# Reshaping a minibinder against an anti-sigma factor antagonist

The surface this binder covers is mostly helical, with a largely nonpolar patch of leucine, valine and threonine bordered by serines and charged side chains. It belongs to an anti-sigma factor antagonist from Actinophytocola sp., and the sequence may represent one domain of that protein.

Target sequence: MERVLLDLAQEMVGDAVVVRAAGEIDLVSAPEFRSHLERACAHATPPEHVVADLTGVSFLGSAGLSVLLDIDERCRNRHTPLRVVATSPGTVRPLQVTGLDRVLNVVASLTEVPRPR

Starting binder, 63 residues: SHDEDDERYKLLIKYKDKDGNVFTYVFDLSKSTAERLIDFLRENENDDEDYKVVEIEVRPVEN

Here is the predicted structure of the unmutated complex.
């Protein structure tokens, strides 16, 4: 079996189009990360929203941060806002150091994502 | 005034941590995303003592 540096999956959880990521998001894997989030953003229709679930991510580099920022803007423009689940030091620390944890809507778990009634 | 602005920009942000180390993050962003980020960082600087933004440089990206 091939080793996979970044594993990506999409699923619906309530009103959220969730992209689950596991592994490392760096210059090499960021294009695939972007592609999956772009598809999720295009799939979502209001009142749905998009979740980037980074719980399984051990490294989030500047290329991955760029993806999140661009997707955040795209999702905002489509009225299907982006939320980012980040719990590990490899994702929380880069978000804190860059100040992007105040730009992006970062939550500690999927249970903090609002659900429409 | 009818078309979205799809221009790409490199946004180079230099940070300084509490130990005085300087590091740079390079973002490849749409123009609107880059402008929004710059505005946010200018208006919200020094909320986090783990870093300080010391320089922001914007360069157009050609493809």
């Amino acid at each position: 079996m091939e080793r996979v540096l970044l594993d990506l999956a999409q699923e619906m959880v309530g009103d959220a189009v969730v992209v689950r990521a596991a592994g490392e998001i760096d210059l090499v894997s960021a294009p695939e990360f972007r592609s999956h989030l772009e598809r999720a953003c295009a799939h979502a229709t209001p009142p749905e929203h998009v979740v980037a679930d980074l719980t399984g991510v051990s490294f989030l580099g500047s290329a991955g941060l760029s993806v999140l920022l661009d997707i955040d803007e795209r999702c905002r423009n489509r009225h299907t806002p982006l939320r980012v689940v980040a719990t590990s030091p490899g994702t929380v620390r880069p978000l804190q150091v860059t100040g992007l944890d105040r730009v992006l809507n970062v939550v500690a778990s999927l249970t903090e994502v609002p659900r429409p009634r | 005034s009818h078309d979205e602005d799809d221009e790409r920009y490199k946004l180079l942000i230099k940070y300084k941590d509490k130990d005085g180390n300087v590091f740079t993050y390079v973002f490849d962003l749409s123009k609107s995303t880059a402008e929004r980020l710059i505005d946010f960082l200018r208006e919200n600087e020094n909320d986090d003592e783990d870093y300080k933004v010391v320089e922001i440089e914007v360069r157009p990206v050609e493809n």

The binder meets this surface with strands, a helix and a loop. Each variant carries substitutions in the binder and is compared with the baseline, the best design so far. All structures and binding effects described here are computed, with none measured.

## The strands and the neighboring helix

The first variant changes Tyr15 to Ile and Tyr25 to Met. Tyr15, in the first strand, lies against the target's Thr98 and hydrogen bonds to its backbone. Tyr25, in the second, contacts target Ser62, Leu65 and Thr98. The variant's affinity is estimated to be far below the baseline's. Ile15 reaches target Val97 and Thr98 but cannot form the hydrogen bond, and Met25 loses Leu65. Either loss could matter.

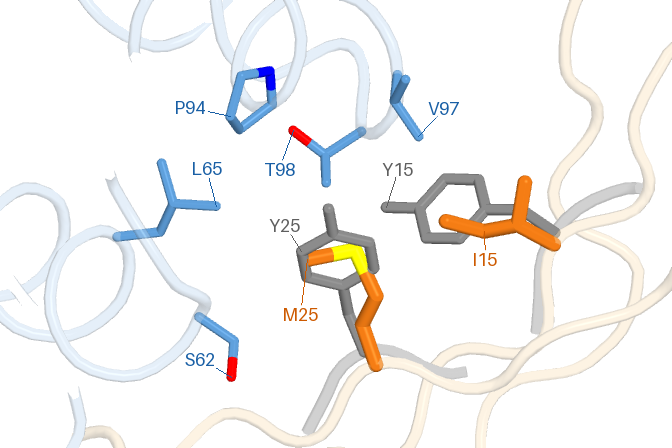
Tyr25 to Met and Tyr15 to Ile near target Ser62, Leu65, Val97 and Thr98, with old side chains in gray, new ones in orange and target residues in blue. Only one of the repeated predictions is pictured each time, with dashes for its possible hydrogen bonds; only those that persist from model to model count as bonds in the text.

Next come Phe23 to Leu and Asn44 to Leu. Phe23, in the second strand, rests on target Val97, while the backbone of loop residue Asn44 bonds to target Arg102. Predicted recognition of the target is intact. Both leucines only graze those partners, suggesting that neither original contact is essential here. The baseline stays.

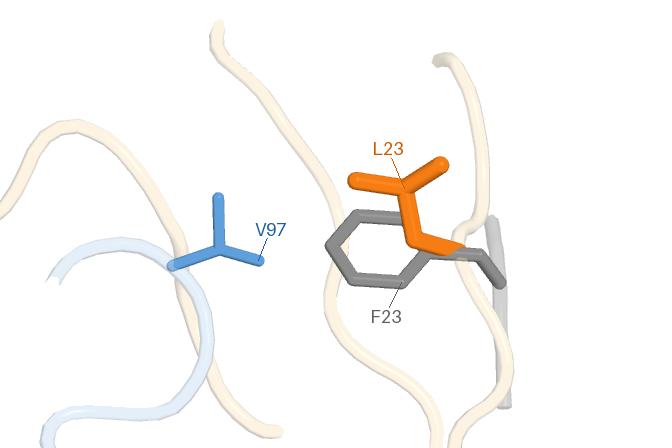
Phe23 to Leu beside target Val97.

Phe27 to Met is paired with Leu41 to Tyr. Phe27, in the second strand, contacts target Leu65, Leu69 and Leu100, whereas helix residue Leu41 hardly reaches target Thr98. The computation gives much weaker binding. Met27 loses Leu69. Tyr41 bonds to the Thr98 backbone and lies against that residue, but binder Tyr15 no longer rests there. A thinner side chain at 27 and crowding from 41 are both plausible causes.

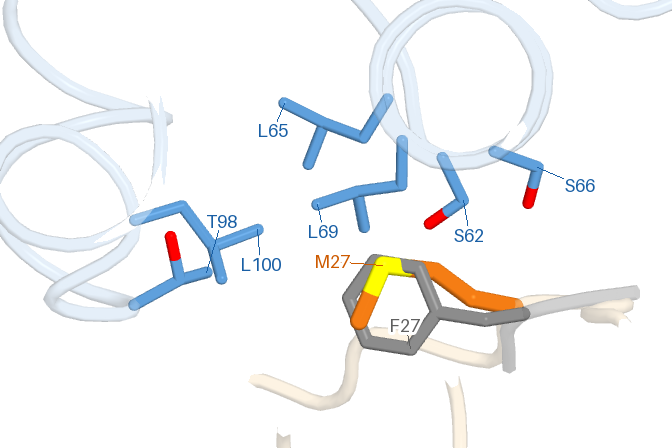
Phe27 to Met near target Leu65, Leu69 and Leu100.

Another variant combines Tyr15 to Phe, at the contact with target Thr98, and Asp47 to Thr, in the loop skimming target Arg102. The change is predicted to hurt binding severely. Phe15 still touches Thr98 but lacks the hydroxyl that bonds to its backbone. Since Thr47 remains as marginal as the aspartate, the missing hydroxyl is the likelier cause.

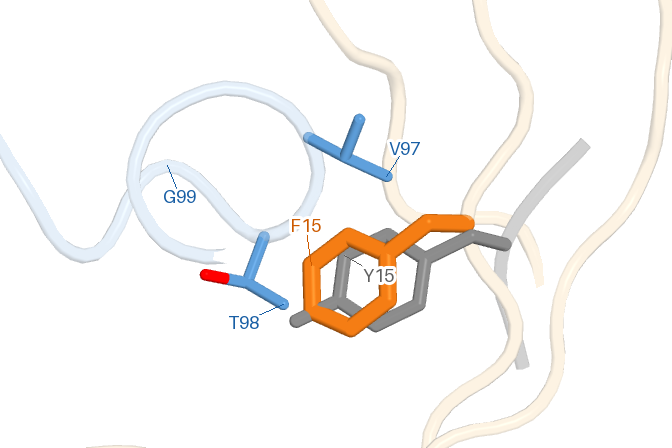
Tyr15 to Phe beside target Val97, Thr98 and Gly99.

Where the second strand meets the helix, Ser30 changes to Lys and Thr33 to Met. The Ser30 backbone and Thr33 both hydrogen bond to target Asp70, and Thr33 also touches target Leu69. Estimated affinity falls below the baseline's. Lys30 keeps the backbone bond but brings positive charge near target Arg74. Met33 contacts target Leu69 and Glu73 but gives up the Asp70 bond. Repulsion and the lost bond may both contribute.

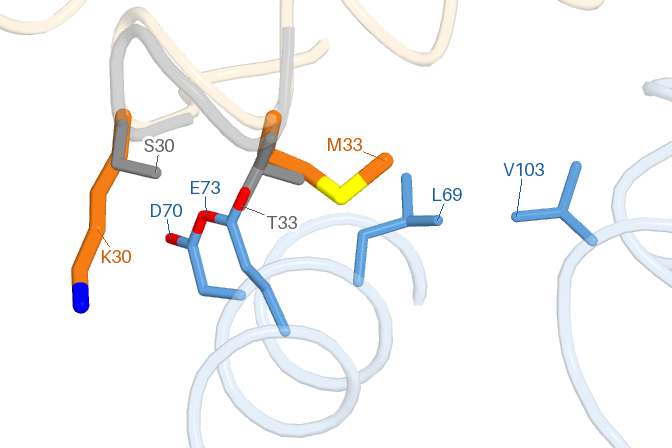
Thr33 to Met and Ser30 to Lys near target Leu69, Asp70 and Glu73.

Phe27 to Leu and Leu41 to Trp revisit the ring among the target's leucines and the helix position near target Thr98. Modelled recognition is far poorer. Leu27 contacts target Ser62, Leu65 and Thr98, losing Leu69 and Leu100. Trp41 settles on Thr98, and binder Tyr15 again stops resting there. Shrinking 27 while enlarging 41 seems a poor trade, though their effects cannot be separated.

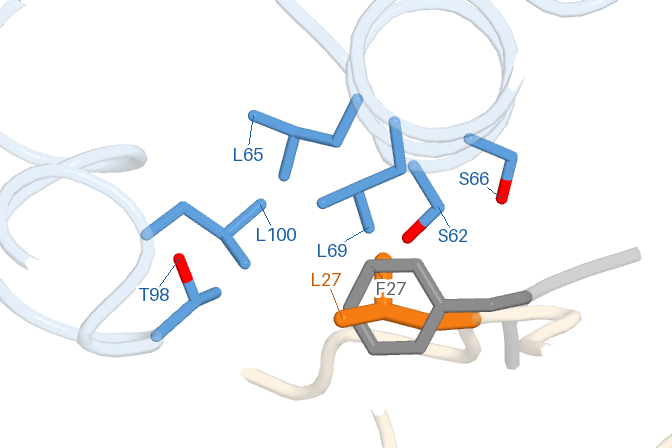
Phe27 to Leu near target Leu65, Leu69, Thr98 and Leu100.

The next pair is Leu29 to Thr and Phe40 to Tyr. Leu29, in the second strand, contacts target Ser66 and Leu69, and helix residue Phe40 lies against target Arg102 and Val103. Computed binding is much weaker. The variant has no reliable placement on the target, so contacts cannot explain the result. Both substitutions add polarity at nonpolar contacts, which may be costly.

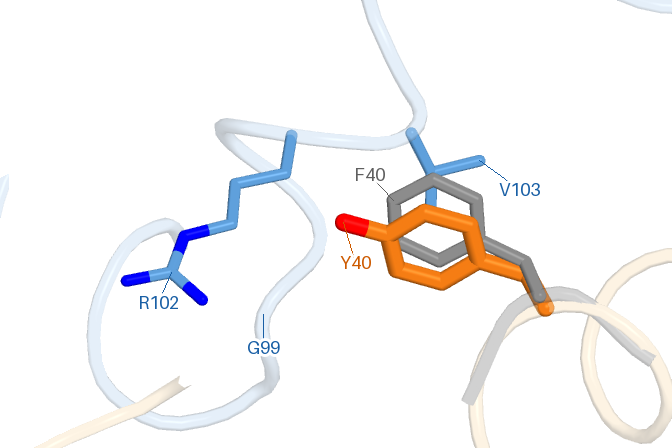
Phe40 to Tyr near target Gly99, Arg102 and Val103.

Tyr25 to Phe comes with Ser32 to Lys. Tyr25 touches target Ser62, Leu65 and Thr98, and helix residue Ser32 hydrogen bonds to target Glu73. The pair is predicted to help binding and becomes the baseline. Phe25 contacts target Leu65, Pro94, Val97 and Thr98, while Lys32 lies against Glu73. A ring without a hydroxyl may fit this nonpolar patch better, and lysine complements the nearby negative charge, but neither effect is isolated.

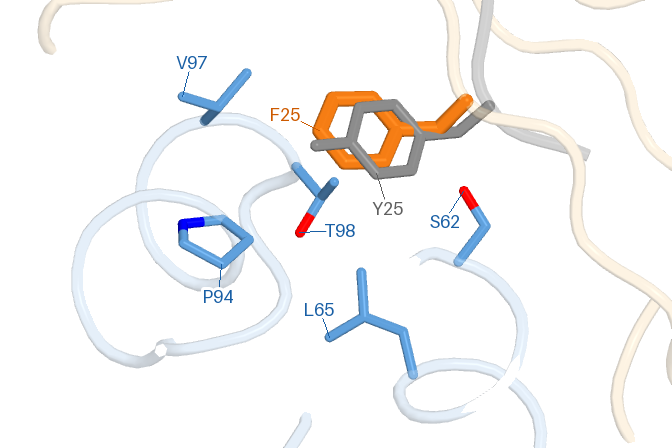
Tyr25 to Phe near target Leu65, Pro94, Val97 and Thr98.

## Around the target's Asp70 and its leucine patch

From this baseline, Ser30 changes to Thr and Lys32 to Asn. Ser30 now bonds to target Asp70 through both backbone and side chain, and Lys32 rests on target Glu73. Estimated affinity is close to the baseline's, and the variant is set aside. Thr30 preserves both bonds, while Asn32 scarcely reaches Glu73. This hints that Phe25 supplied more of the preceding gain than Lys32.

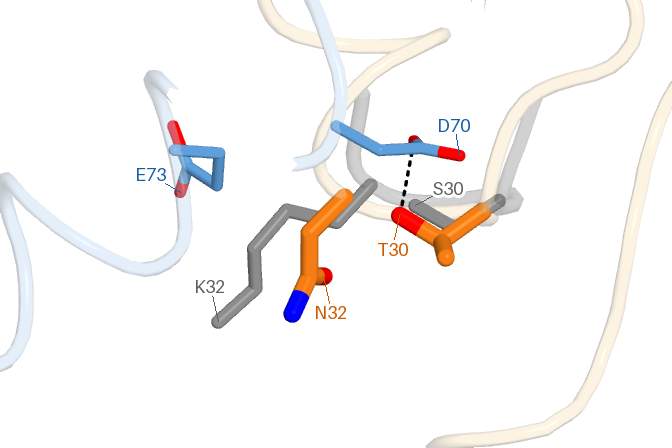
Ser30 to Thr and Lys32 to Asn beside target Asp70 and Glu73.

Tyr15 to Phe and Phe27 to Tyr move a hydroxyl between rings. Tyr15 touches target Val97 and Thr98 and bonds to the latter's backbone. Phe27 contacts target Leu65, Leu69, Thr98 and Leu100. Predicted recognition is much poorer. Phe15 loses the bond and Val97, while Tyr27 keeps the leucines but leaves Thr98. The missing bond is again suspect, and a hydroxyl among leucines may add a penalty.

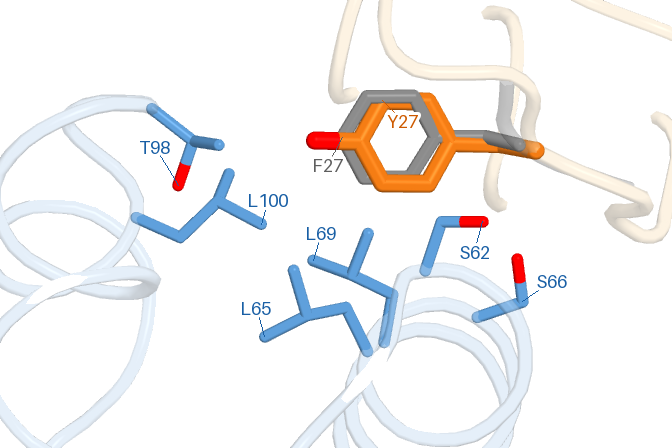
Phe27 to Tyr near target Leu65, Leu69, Thr98 and Leu100.

Ser30 to Glu is paired with Asp47 to Ile. Ser30 bonds to target Asp70, while Asp47 has no lasting target contact in this baseline. The computation gives tighter binding, and both substitutions are carried forward. Glu30 keeps the backbone bond and forms a salt bridge with target Arg74, despite sitting near Asp70's like charge. Ile47 contacts target Thr98 and Gly99, and its backbone bonds to target Arg102. Charge pairing and added nonpolar contact could each help.

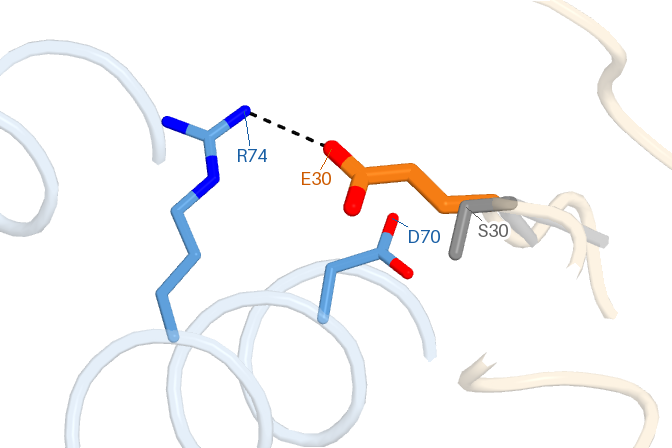
Ser30 to Glu beside target Asp70 and Arg74.

## The rim from the target's Val97 to Arg102

Phe23 to Tyr and Tyr51 to Arg alter two rings that rest on target Val97, from the second and third strands. The change is expected to help binding and sets a new baseline. Both new residues keep that contact, and Tyr23 adds a hydrogen bond to the Val97 backbone. Arg51 sits near the like charge of target Arg93, so the new bond is the more evident explanation, though it is not tested alone.

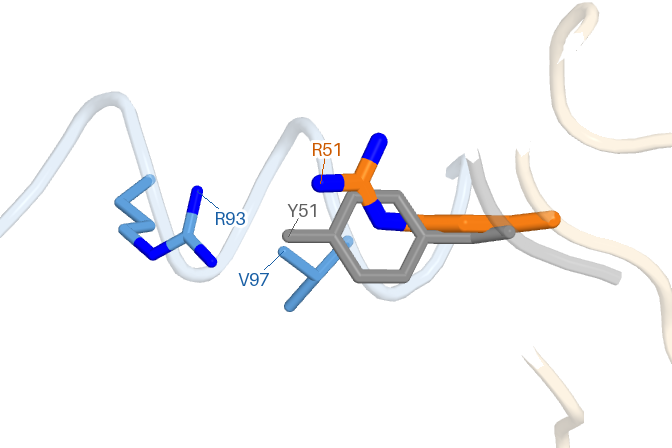
Tyr51 to Arg near target Arg93 and Val97.

In the loop, Asn44 changes to Tyr and Asp48 to Met. Asn44 hydrogen bonds to target Arg102, and Asp48 only brushes target Gln96. Affinity is estimated to be lower than the baseline's. Tyr44 contacts target Thr98 and bonds to the Val97 backbone, while Met48 rests on Arg102. However, binder Tyr23 loses its Val97 bond, and binder Asn44 and Asn46 no longer bond to Arg102. The new contacts appear to displace existing ones.

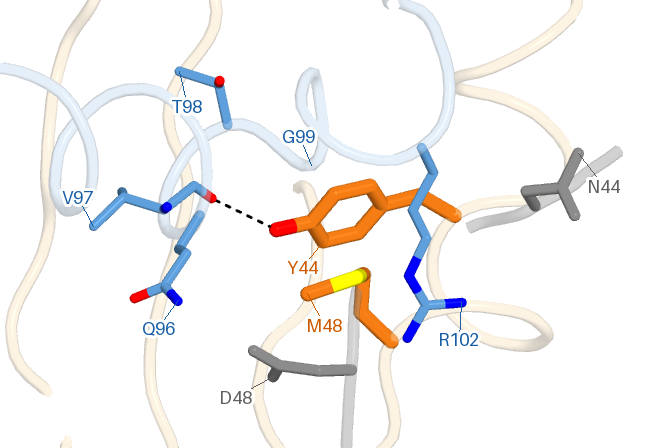
Asn44 to Tyr and Asp48 to Met near target Val97, Thr98 and Arg102.

## Across the sheet and loop

Ile13 to Val and Val22 to Lys involve strand positions without persistent target contacts. Modelled recognition is essentially unchanged, and the baseline stands. Neither new residue engages the target, which probably explains the tolerance.

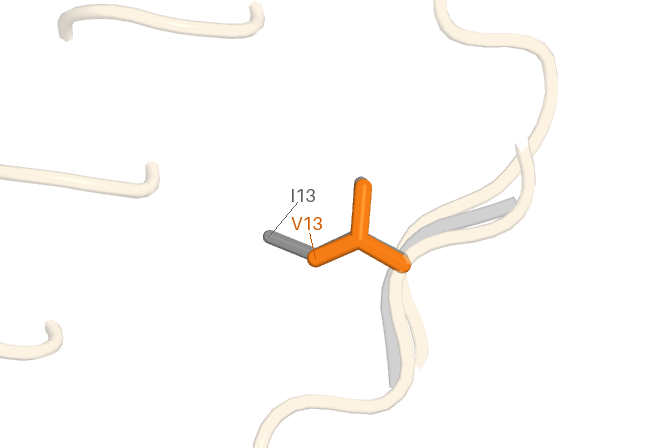
Ile13 to Val, with no target residue close enough to draw.

Tyr15 to Phe is next combined with Asn46 to Glu. Tyr15 bonds to the backbone of target Thr98, and the backbone of loop residue Asn46 bonds to target Arg102. Computed binding is far weaker. Phe15 retains only packing, and Glu46 hardly meets Arg102 despite its opposite charge. Binder Tyr23 and Asn44 also lose their bonds, suggesting that this rim works as a connected network.

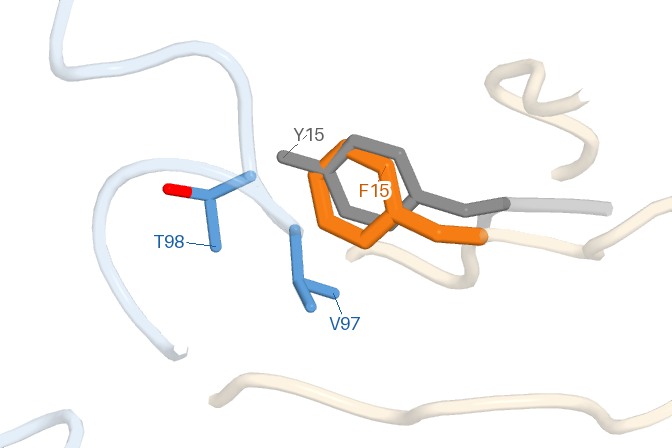
Tyr15 to Phe beside target Val97 and Thr98.

Asp28 to Glu comes with Ile56 to Leu. The Asp28 backbone, in the second strand, bonds to target Ser66, while Ile56, in the third, makes no sustained target contact. The pair is predicted to hurt binding. Glu28 keeps its bond and Leu56 stays clear of the target, so their own contacts offer no explanation. Elsewhere, binder Arg51 gains bonds to the target's backbone, but binder Tyr23 leaves target Val97 and Phe25 leaves target Leu65, perhaps reflecting a shifted sheet.

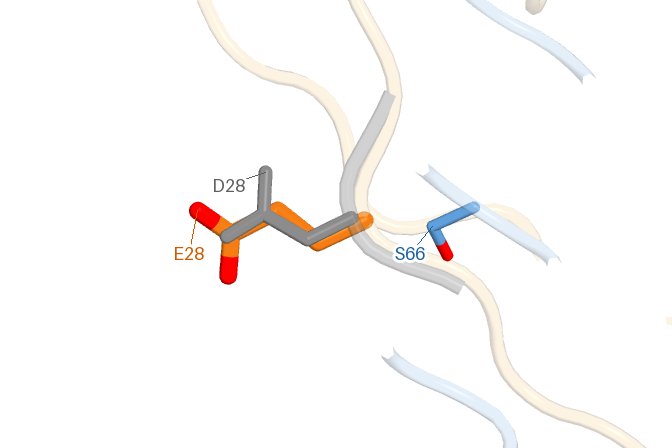
Asp28 to Glu beside target Ser66.

Tyr15 to Phe and Asn44 to Tyr replace residues that hydrogen bond to the target's Thr98 backbone and Arg102, respectively. Estimated affinity is far below the baseline's. Phe15 touches target Val97 and Thr98 without bonding, Tyr44 only grazes Arg102, and binder Tyr23 and Asn46 lose their bonds. Every variant lacking Tyr15 fares much worse in prediction, whatever accompanies it, which points strongly to its hydroxyl.

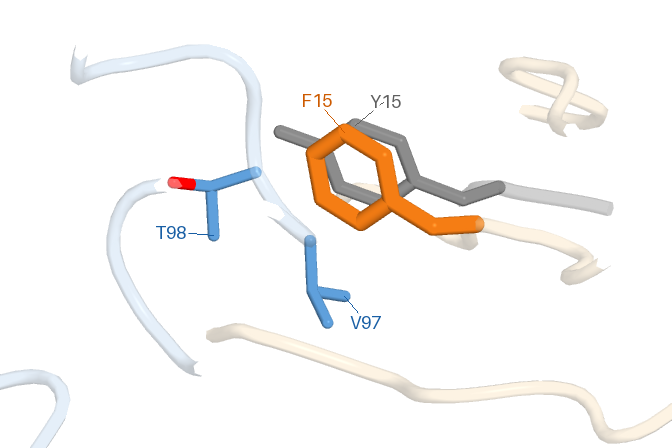
Tyr15 to Phe near target Val97 and Thr98.

## What this target wants from a binder

The best design carries Phe23 to Tyr, Tyr25 to Phe, Ser30 to Glu, Ser32 to Lys, Asp47 to Ile and Tyr51 to Arg. It is predicted to bind far better than the starting design, with a confidently modelled interface.

Final binder: SHDEDDERYKLLIKYKDKDGNVYTFVFDLEKKTAERLIDFLRENENIDEDRKVVEIEVRPVEN

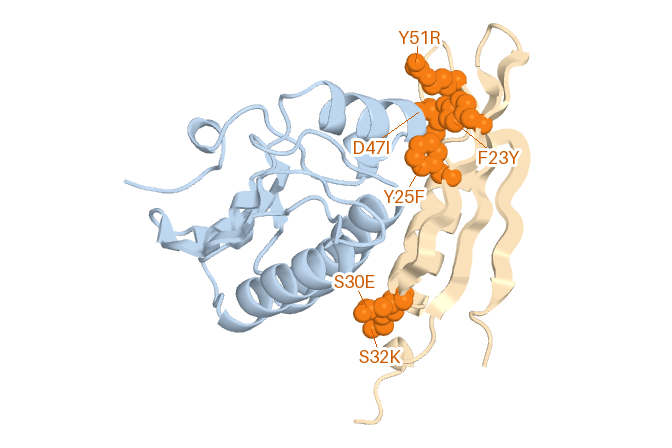
The final complex, with the target in pale blue, the binder in pale orange and side chains that differ from the start as orange spheres.

The predictions favor a nonpolar center, with binder Phe25, Phe27 and Leu29 covering the target's Leu65, Leu69, Thr98 and Leu100, and binder Phe40 against target Arg102 and Val103. Beside it, they favor tyrosines whose hydroxyls reach the target's backbone: above all Tyr15 at Thr98, and probably Tyr23 at Val97.

Along the polar edge, the binder's backbone at 26, 28 and 30 bonds to target Ser62, Ser66 and Asp70, and binder Thr33 also bonds to Asp70. Binder Arg8, Glu30 and Arg36 pair with target Asp70, Arg74 and Glu73, respectively. In the loop, the favored arrangement has nonpolar Ile47 against target Thr98 and Gly99, with hydrogen bonds to Arg102. Binder positions 13, 22 and 32 appear more forgiving.

Because substitutions come in pairs, individual preferences remain inferences. The predictions argue against removing the Tyr15 hydroxyl, replacing Phe27, adding polarity at 29 and 40, placing positive charge at 30, or introducing bulky rings at 41 or 44 that may disrupt neighboring contacts.